Antibody variants against small ribosomal subunit protein uS9

The target is small ribosomal subunit protein uS9: MMDKAIFNGLGRRKTSVARVYIVSGNGKLTINDKIFASAEEYFKDRVRARHAFEPLVVTNNDGKLDVFVRVEGGGLSGQAGAVRLALARALIKMDTSFKPVLKSHGMLSRDPRMVERKKYGLRKARRAPQYSKR

The starting antibody Fv, numbered sequentially along each chain, is: VH: EVQLVQSGAEVKKPGESLKISCKGSGYTFTDNFLGWVRQMPGKGLEWMGIIMPFESITRYSPSFQGQVTISADKSISTAYLQWSSLKASDTAMYYCARIAWEEYDGNGFDYWGQGTLVTVSS VL: QSVLTQPPSVSGAPGQRVTISCTGSSSNIGDWLGIHWYQQLPGTAPKLLIYGDSNRASGVPDRFSGSKSGTSASLAITGLQSEDEADYYCQSLKSKKYLIVFGGGTKLTVL

The two are predicted to dock like this:
């Protein structure tokens, strides 16, 4: 086969933006043009790395996909959240049957606390939920 | 701002090779899929395939698999559509178009090139 | 056999409302992702009007709207104007295989 099905997803978390591509493979991970042996090498923290790539685990795709990430802005925690959302969105394009499990784990919303903070803004300047297109 | 500028019209004979181009500007070329769309005279739009320029990974429509080659040179922000041997039935308008990044589950084409008319006459 | 079906033509008088349907195969309803709509004026490249079922692209007047219900999506144009005379295409992505599909197109005539 000379080509593969490839899927993309965009995620935002605070000032971080992540663009993710996935294709059938064996777990290759590329972040910002560099190949990494693990997500922990980039994120410098096991919890953060696990958080970012949890969508692969809950859809039973860990180790079965090559993942390419372009991520910018914010700190590593914001970037991990952006990647998590981007990856969840790419997985839904790959197979819509993943949507229930991804949604039930809260992986398809930008930040539940962002929604709560919007409602809390009664006492201070309100910040609208961030839906940003590139 | 965002622009996709295609190479000029081509008049060719059956059996000749051809490579047409699409140069992107106003955005980071490697951030987006770029697709090719055929429109035969008086007909509708047909998706031919896409390329991810970052890794030069291609995905072809089944109807065009093996019929054309899609490629990119990211150093000059340019994608290509290529035939090794043109047929009269390849006479058509060819568009390149950029796939948008959206939070929604689908992929739309948000910016289009001006088109390249290819005429293949026996 | 992935097909998005549109009527070949629709017409309306200036100021009226017209709708253009886009229907995917019912056997694979869950595999179709968001519906996008394009306007192609005579002699020009297509232009994105609506993305993700109902979101207007930048600069598109609010008299253009999109909706989706069941197996079908619709583009509605209200306050029809002569410059709306064009071909309109729907497009979606079929999941699993990453298959981009355009509808057959609808020619809108303004009477």
């Amino acid at each position: 086969m000379m080509d593969k099905a490839i899927f993309n997803g965009l995620g935002r978390r605070k000032t971080s933006v992540a663009r993710v591509y996935i294709v059938s493979g064996n777990g290759k991970l590329t972040i910002n043009d560099k190949i990494f042996a693990s997500a922990e090498e980039y994120f410098k923290d096991r919890v953060r790395a696990r958080h970012a790539f949890e969508p692969l685990v809950v859809t039973n795709n860990d180790g079965k996909l090559d993942v390419f990430v372009r991520v910018e802005g914010g700190g590593l925690s914001g970037q991990a959240g952006a990647v998590r959302l981007a990856l969840a969105r790419a997985l839904i394009k790959m197979d819509t049957s993943f949507k229930p499990v991804l949604k039930s784990h809260g992986m398809l919303s930008r930040d539940p606390r962002m929604v709560e903070r919007k409602k809390y803004g009664l006492r201070k300047a309100r910040r609208a939920p961030q839906y940003s297109k590139r | 701002e965002v622009q996709l500028v295609q190479s000029g019209a081509e008049v060719k004979k059956p059996g000749e090779s051809l490579k047409i181009s699409c140069k992107g500007s106003g955005y980071t070329f490697t951030d987006n899929f770029l697709g090719w769309v055929r429109q035969m005279p008086g007909k509708g739009l047909e998706w031919m395939g896409i390329i991810m320029p970052f890794e030069s990974i291609t995905r072809y429509s089944p109807s065009f698999q093996g019929q054309v080659t899609i490629s990119a040179d990211k150093s000059i922000s340019t994608a290509y559509l290529q035939w090794s041997s043109l047929k009269a039935s390849d006479t058509a308008m060819y568009y390149c178009a950029r796939i948008a990044w959206e939070e929604y589950d689908g992929n739309g084409f948000d910016y289009w090139g001006q088109g390249t008319l290819v005429t293949v006459s026996s | 056999q992935s097909v998005l079906t549109q009527p070949p033509s629709v017409s309306g008088a200036p100021g009226q409302r017209v709708t253009i349907s886009c229907t995917g195969s019912s056997s694979n309803i869950g595999d179709w992702l968001g519906i996008h709509w394009y306007q192609q004026l005579p002699g020009t490249a297509p232009k994105l009007l609506i993305y993700g079922d109902s979101n207007r692209a930048s600069g598109v007047p609010d008299r253009f709207s999109g909706s989706k219900s069941g197996t079908s999506a619709s583009l509605a144009i209200t306050g029809l104007q002569s410059e709306d005379e064009a071909d309109y295409y729907c497009q979606s992505l079929k999941s699993k295989k990453y298959l981009i599909v355009f509808g057959g197109g609808t020619k809108l005539t303004v009477l």

All structures and outcomes here are computed predictions, not measurements.

What does heavy-chain F33L do in CDR-H1? The modelled interface improves, and this variant becomes the working design. Leucine gives up phenylalanine's contact with target Asn8, keeps Ile6 and Tyr21, and adds a backbone hydrogen bond to Tyr21. Heavy-chain Ile50 now meets target Ile6, while heavy-chain Thr58 and Arg59 reach target Lys4, suggesting that the smaller side chain lets CDR-H2 settle closer.

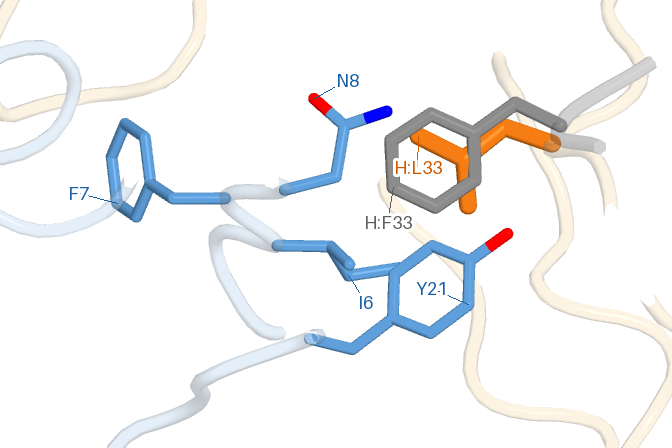
Heavy-chain F33L is shown with the old side chain gray, the new one orange, and target Ile6, Phe7, Asn8 and Tyr21 blue. Only one of the repeated predictions is pictured each time, with dashes for its possible hydrogen bonds; the text counts only contacts that most of the models share.

How does heavy-chain N32Y fare with light-chain G30D? The pair ranks about the same and is not kept. Tyr32 makes a backbone hydrogen bond to target Tyr21, which asparagine only grazes, while Asp30 loses glycine's faint contact with target Thr96.

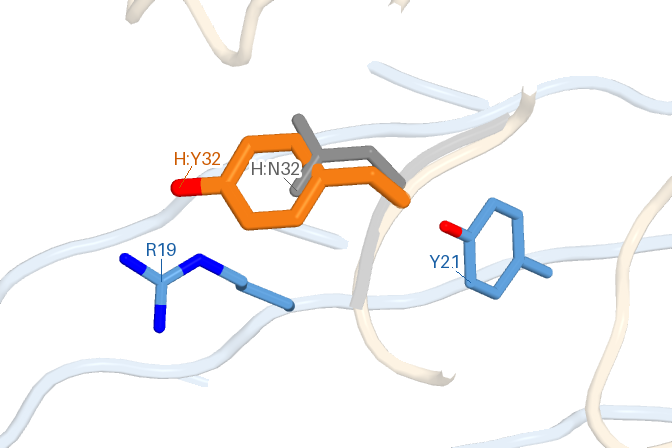
Heavy-chain N32Y appears beside target Arg19 and Tyr21.

What follows from light-chain L33D in CDR-L1? Predicted affinity decreases, so leucine stays. Leucine rests against target Lys93, whereas aspartate finds no lasting partner, and the backbone hydrogen bond between light-chain Lys96 and target Met94 disappears. Target Lys93 seems to offer this position a hydrocarbon surface rather than an accessible charge.

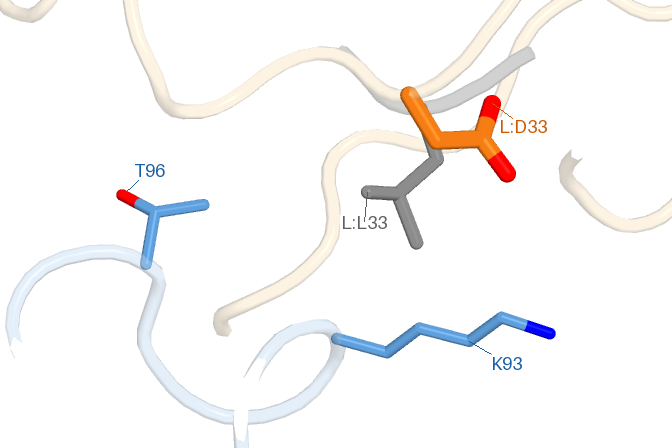
Light-chain L33D is shown with target Lys93 and Thr96.

What if heavy-chain D31R accompanies light-chain G30V? The variant ranks worse and is set aside. Arg31 keeps the backbone hydrogen bond to target Tyr21, but trades aspartate's salt bridge with target Arg70 for a place against the like-charged Arg19. Heavy-chain Phe54 also loses target Phe68. Valine, like glycine, only brushes target Thr96, making the charge reversal the likelier cause.

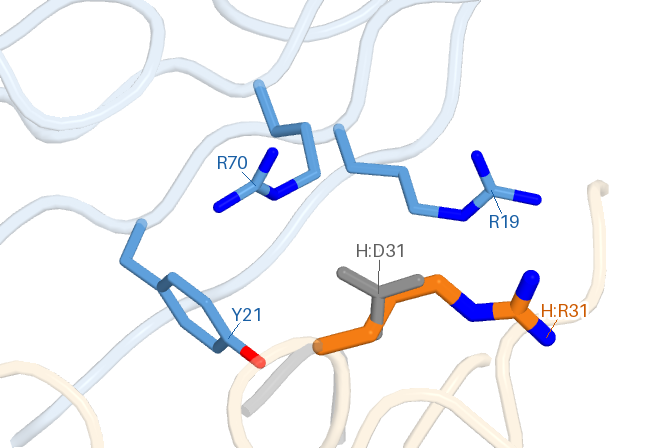
Heavy-chain D31R is drawn with target Arg19, Tyr21 and Arg70.

How do heavy-chain M52E and E103Q act together? The modelled interface deteriorates sharply, and neither is kept. Met52 lies against target Ile6, Tyr21 and Phe68; glutamate retains only Tyr21, with a hydrogen bond to it. Gln103 loses the salt bridge to target Arg12 and the contacts with Arg89. The antibody shifts, forming some new contacts but separating heavy-chain Asp31 from target Tyr21 and Arg70. Adding charge to a hydrophobic patch and removing a paired charge could both contribute.

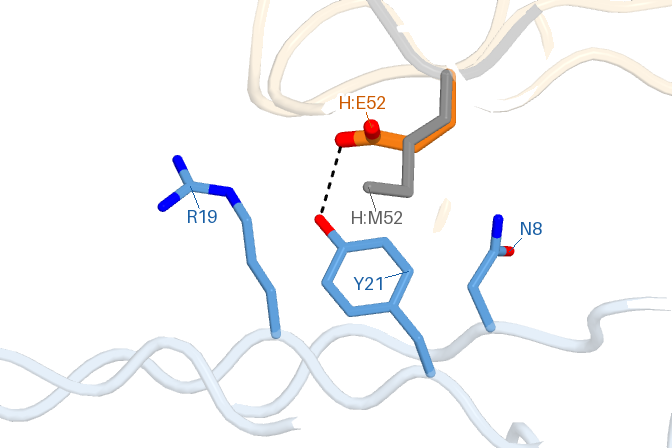
Heavy-chain M52E is shown near target Asn8, Arg19 and Tyr21, with the old binder laid onto the new pose.

What comes of heavy-chain L33V with light-chain Y98R? This variant ranks far worse and is dropped. In the working design, Leu33 contacts target Ile6 and Tyr21, and Tyr98 covers target Ala5, Ile6 and Phe7. The mutated antibody cannot be placed reliably, so its contacts are unknown, although disturbing two partners of Ile6 at once is a plausible cause.

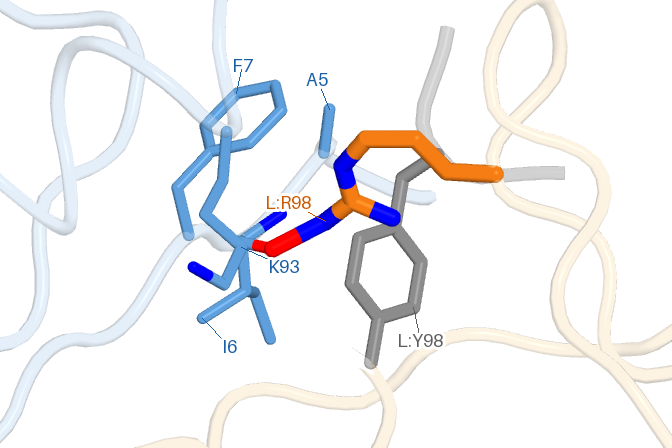
Light-chain Y98R appears with target Ala5, Ile6, Phe7 and Lys93.

Where does heavy-chain G106T with light-chain Y98I rank? It ranks worse, leaving the working design unchanged. Thr106 turns a glancing contact with target Lys93 into a backbone hydrogen bond. Ile98 keeps target Ala5 and Phe7 but misses Ile6, which heavy-chain Ile50 also loses. Isoleucine may lack the reach of an aromatic ring, though its effect is not isolated.

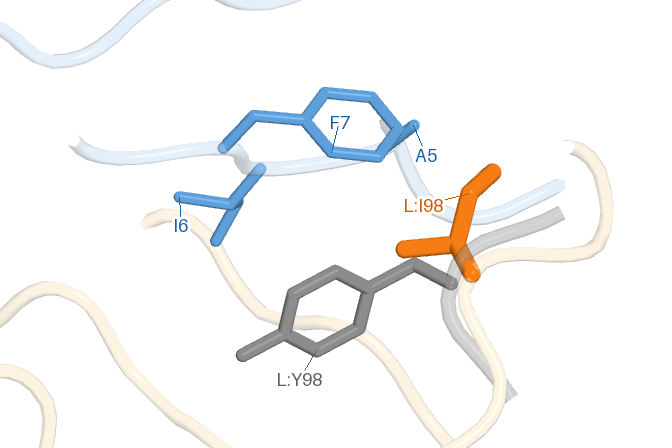
Light-chain Y98I is drawn beside target Ala5, Ile6 and Phe7.

Does light-chain K97N in CDR-L3 make a difference? Predicted affinity is essentially unchanged, and lysine stays. It only skims target Ala5, and asparagine makes no consistent contact, so little appears to depend on this side chain.

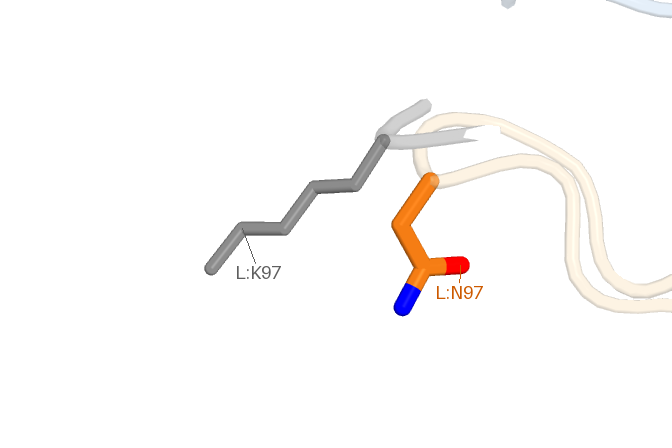
Light-chain K97N is shown with no target residue close enough to draw.

What is the effect of heavy-chain I57V plus E103R? The pair is predicted to impair binding and is rejected. The shorter valine holds target Ile6 but no longer reaches Val23 or Phe68. Arg103 loses the salt bridge to target Arg12 and the backbone hydrogen bond to Arg89, which it now hardly meets. Either the thinner packing or the reversed charge could be responsible.

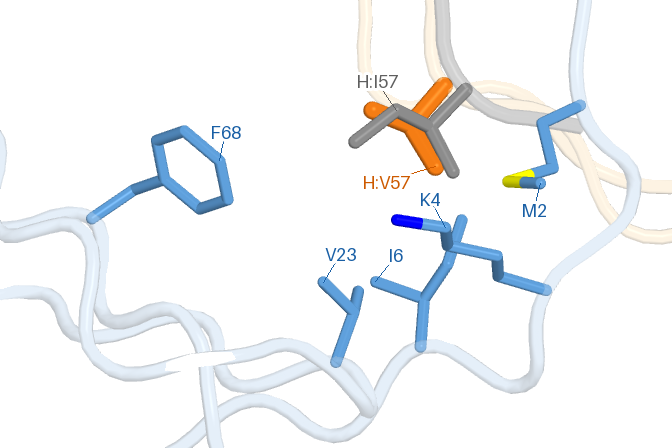
Heavy-chain I57V appears with target Met2, Lys4, Ile6, Val23 and Phe68.

What happens with heavy-chain E55R in CDR-H2? The ranking holds about level, so glutamate remains. Both side chains lean on target Phe68, a contact that probably uses their methylene groups and tolerates either charge.

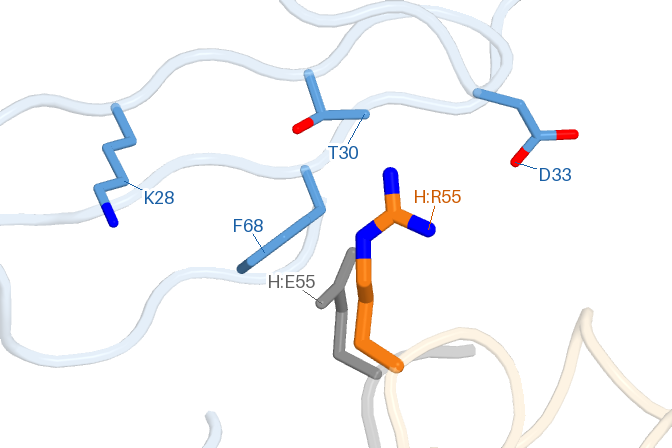
Heavy-chain E55R is shown with target Lys28, Thr30, Asp33 and Phe68.

How does heavy-chain W101R fare in CDR-H3? Predicted affinity decreases greatly, and tryptophan is retained. Its broad ring spans target Asn8, Gly9, Leu10, Arg19 and Tyr21. Arginine keeps only Arg19 and brings positive charge close to both that residue and Arg12. Heavy-chain Glu103 also loses its salt bridge, and heavy-chain Ile57 loses target Val23. Lost packing and repulsion probably compound each other.

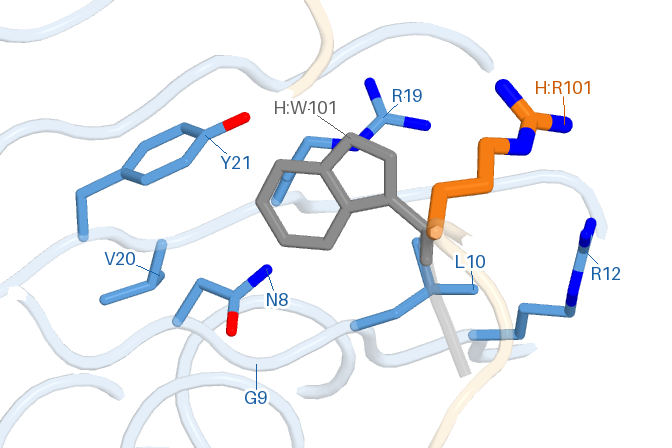
Heavy-chain W101R is drawn among target Asn8, Gly9, Leu10, Arg12, Arg19 and Tyr21.

What if heavy-chain F54M is paired with light-chain N28S? The variant ranks better, and both mutations enter the working design. Phe54 contacts target Thr30, Asp33, Phe68 and Arg70, whereas methionine lies against Tyr21 and Phe68. Light-chain position 28 has no regular target contact in either form, but nearby light-chain Asp31 gains a hydrogen bond to target Thr96. The gain could reflect methionine's flexibility, an adjustment of CDR-L1, or both.

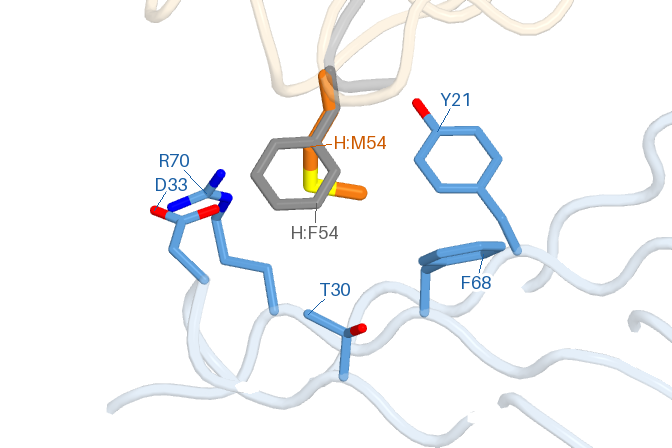
Heavy-chain F54M appears with target Tyr21, Thr30, Asp33, Phe68 and Arg70.

What do heavy-chain R59L and light-chain K96R bring? Together they are expected to hurt, and neither is adopted. Leu59 still touches target Lys4 and Ala5 but cannot form the salt bridge to Asp3, and heavy-chain Thr58 loses its hydrogen bonds to the backbone of target Met2 and Lys4. Arg96 keeps lysine's contacts and adds a salt bridge to target Asp95, apparently too little to compensate.

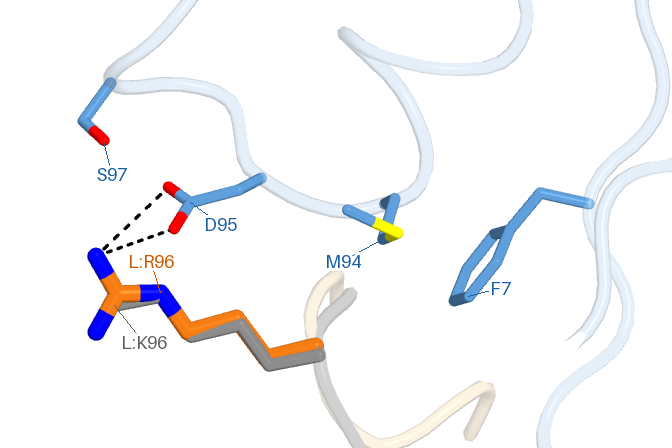
Light-chain K96R is shown with target Phe7, Met94, Asp95 and Ser97.

How does light-chain I29S with Y98F compare? The pair is predicted to improve binding, and both join the working design. Phenylalanine covers target Ala5, Ile6 and Phe7 just as tyrosine does, and neither residue at position 29 engages the target consistently. The contacts do not explain the gain.

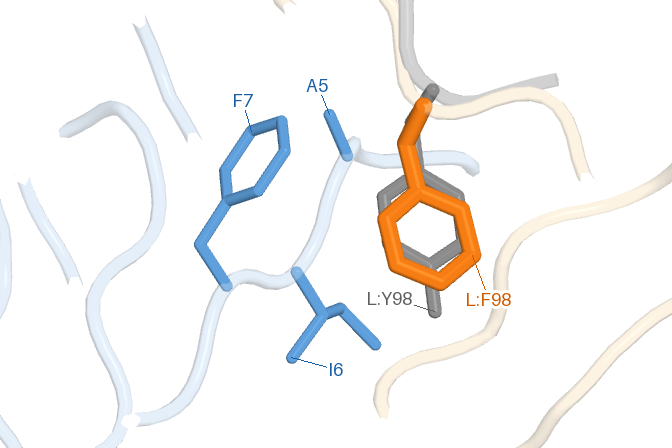
Light-chain Y98F is drawn with target Ala5, Ile6 and Phe7.

What results from heavy-chain E102I and Y104F? The modelled interface is about as good as before, and the pair is not carried forward. Position 102 goes from brushing target Leu10 and Lys93 to brushing Leu10 alone, while position 104 exchanges a marginal contact with target Arg110 for one with Lys93. Both seem peripheral.

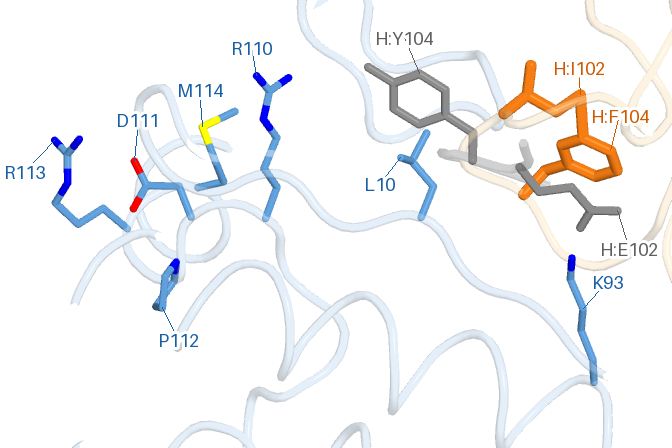
Heavy-chain E102I and Y104F appear with target residues including Leu10, Lys93 and Arg110.

The best design overall carries heavy-chain F33L and F54M with light-chain N28S, I29S and Y98F. It ranks far better than the start, and its interface is predicted with confidence. Its sequence is: VH: EVQLVQSGAEVKKPGESLKISCKGSGYTFTDNLLGWVRQMPGKGLEWMGIIMPMESITRYSPSFQGQVTISADKSISTAYLQWSSLKASDTAMYYCARIAWEEYDGNGFDYWGQGTLVTVSS VL: QSVLTQPPSVSGAPGQRVTISCTGSSSSSGDWLGIHWYQQLPGTAPKLLIYGDSNRASGVPDRFSGSKSGTSASLAITGLQSEDEADYYCQSLKSKKFLIVFGGGTKLTVL

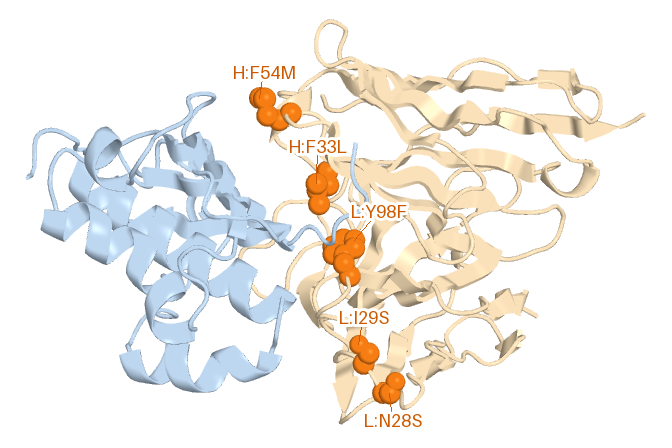
The whole final complex shows the target in pale blue, the binder in pale orange, and side chains that differ from the start as orange spheres.

The predictions favor a binder that covers target Ile6, Tyr21 and Phe68 with hydrophobic side chains. On the heavy chain, that means leucine rather than phenylalanine at 33, supported by Ile50, Met52 and Ile57, with Trp101 spread across the target strands from Asn8 to Tyr21. Methionine is accepted at heavy-chain 54, although its partner varies and is target Asp33 in the final model. On the light chain, the favored designs have Leu33 against target Lys93 and an aromatic ring at 98 over target Ala5 to Phe7.

Around this core, the predictions favor complementary charges: heavy-chain Asp31 with target Arg70, heavy-chain Glu103 with target Arg12, and heavy-chain Arg59 with target Asp3. These preferences, like those at heavy-chain 52, 54 and 57 and light-chain 98, rest on paired mutations and are less certain. The models argue against placing positive charge beside target Arg12 and Arg19, shortening the side chains that reach Ile6, Val23 and Phe68 until they lose contact, and replacing hydrophobic contact residues with charged ones.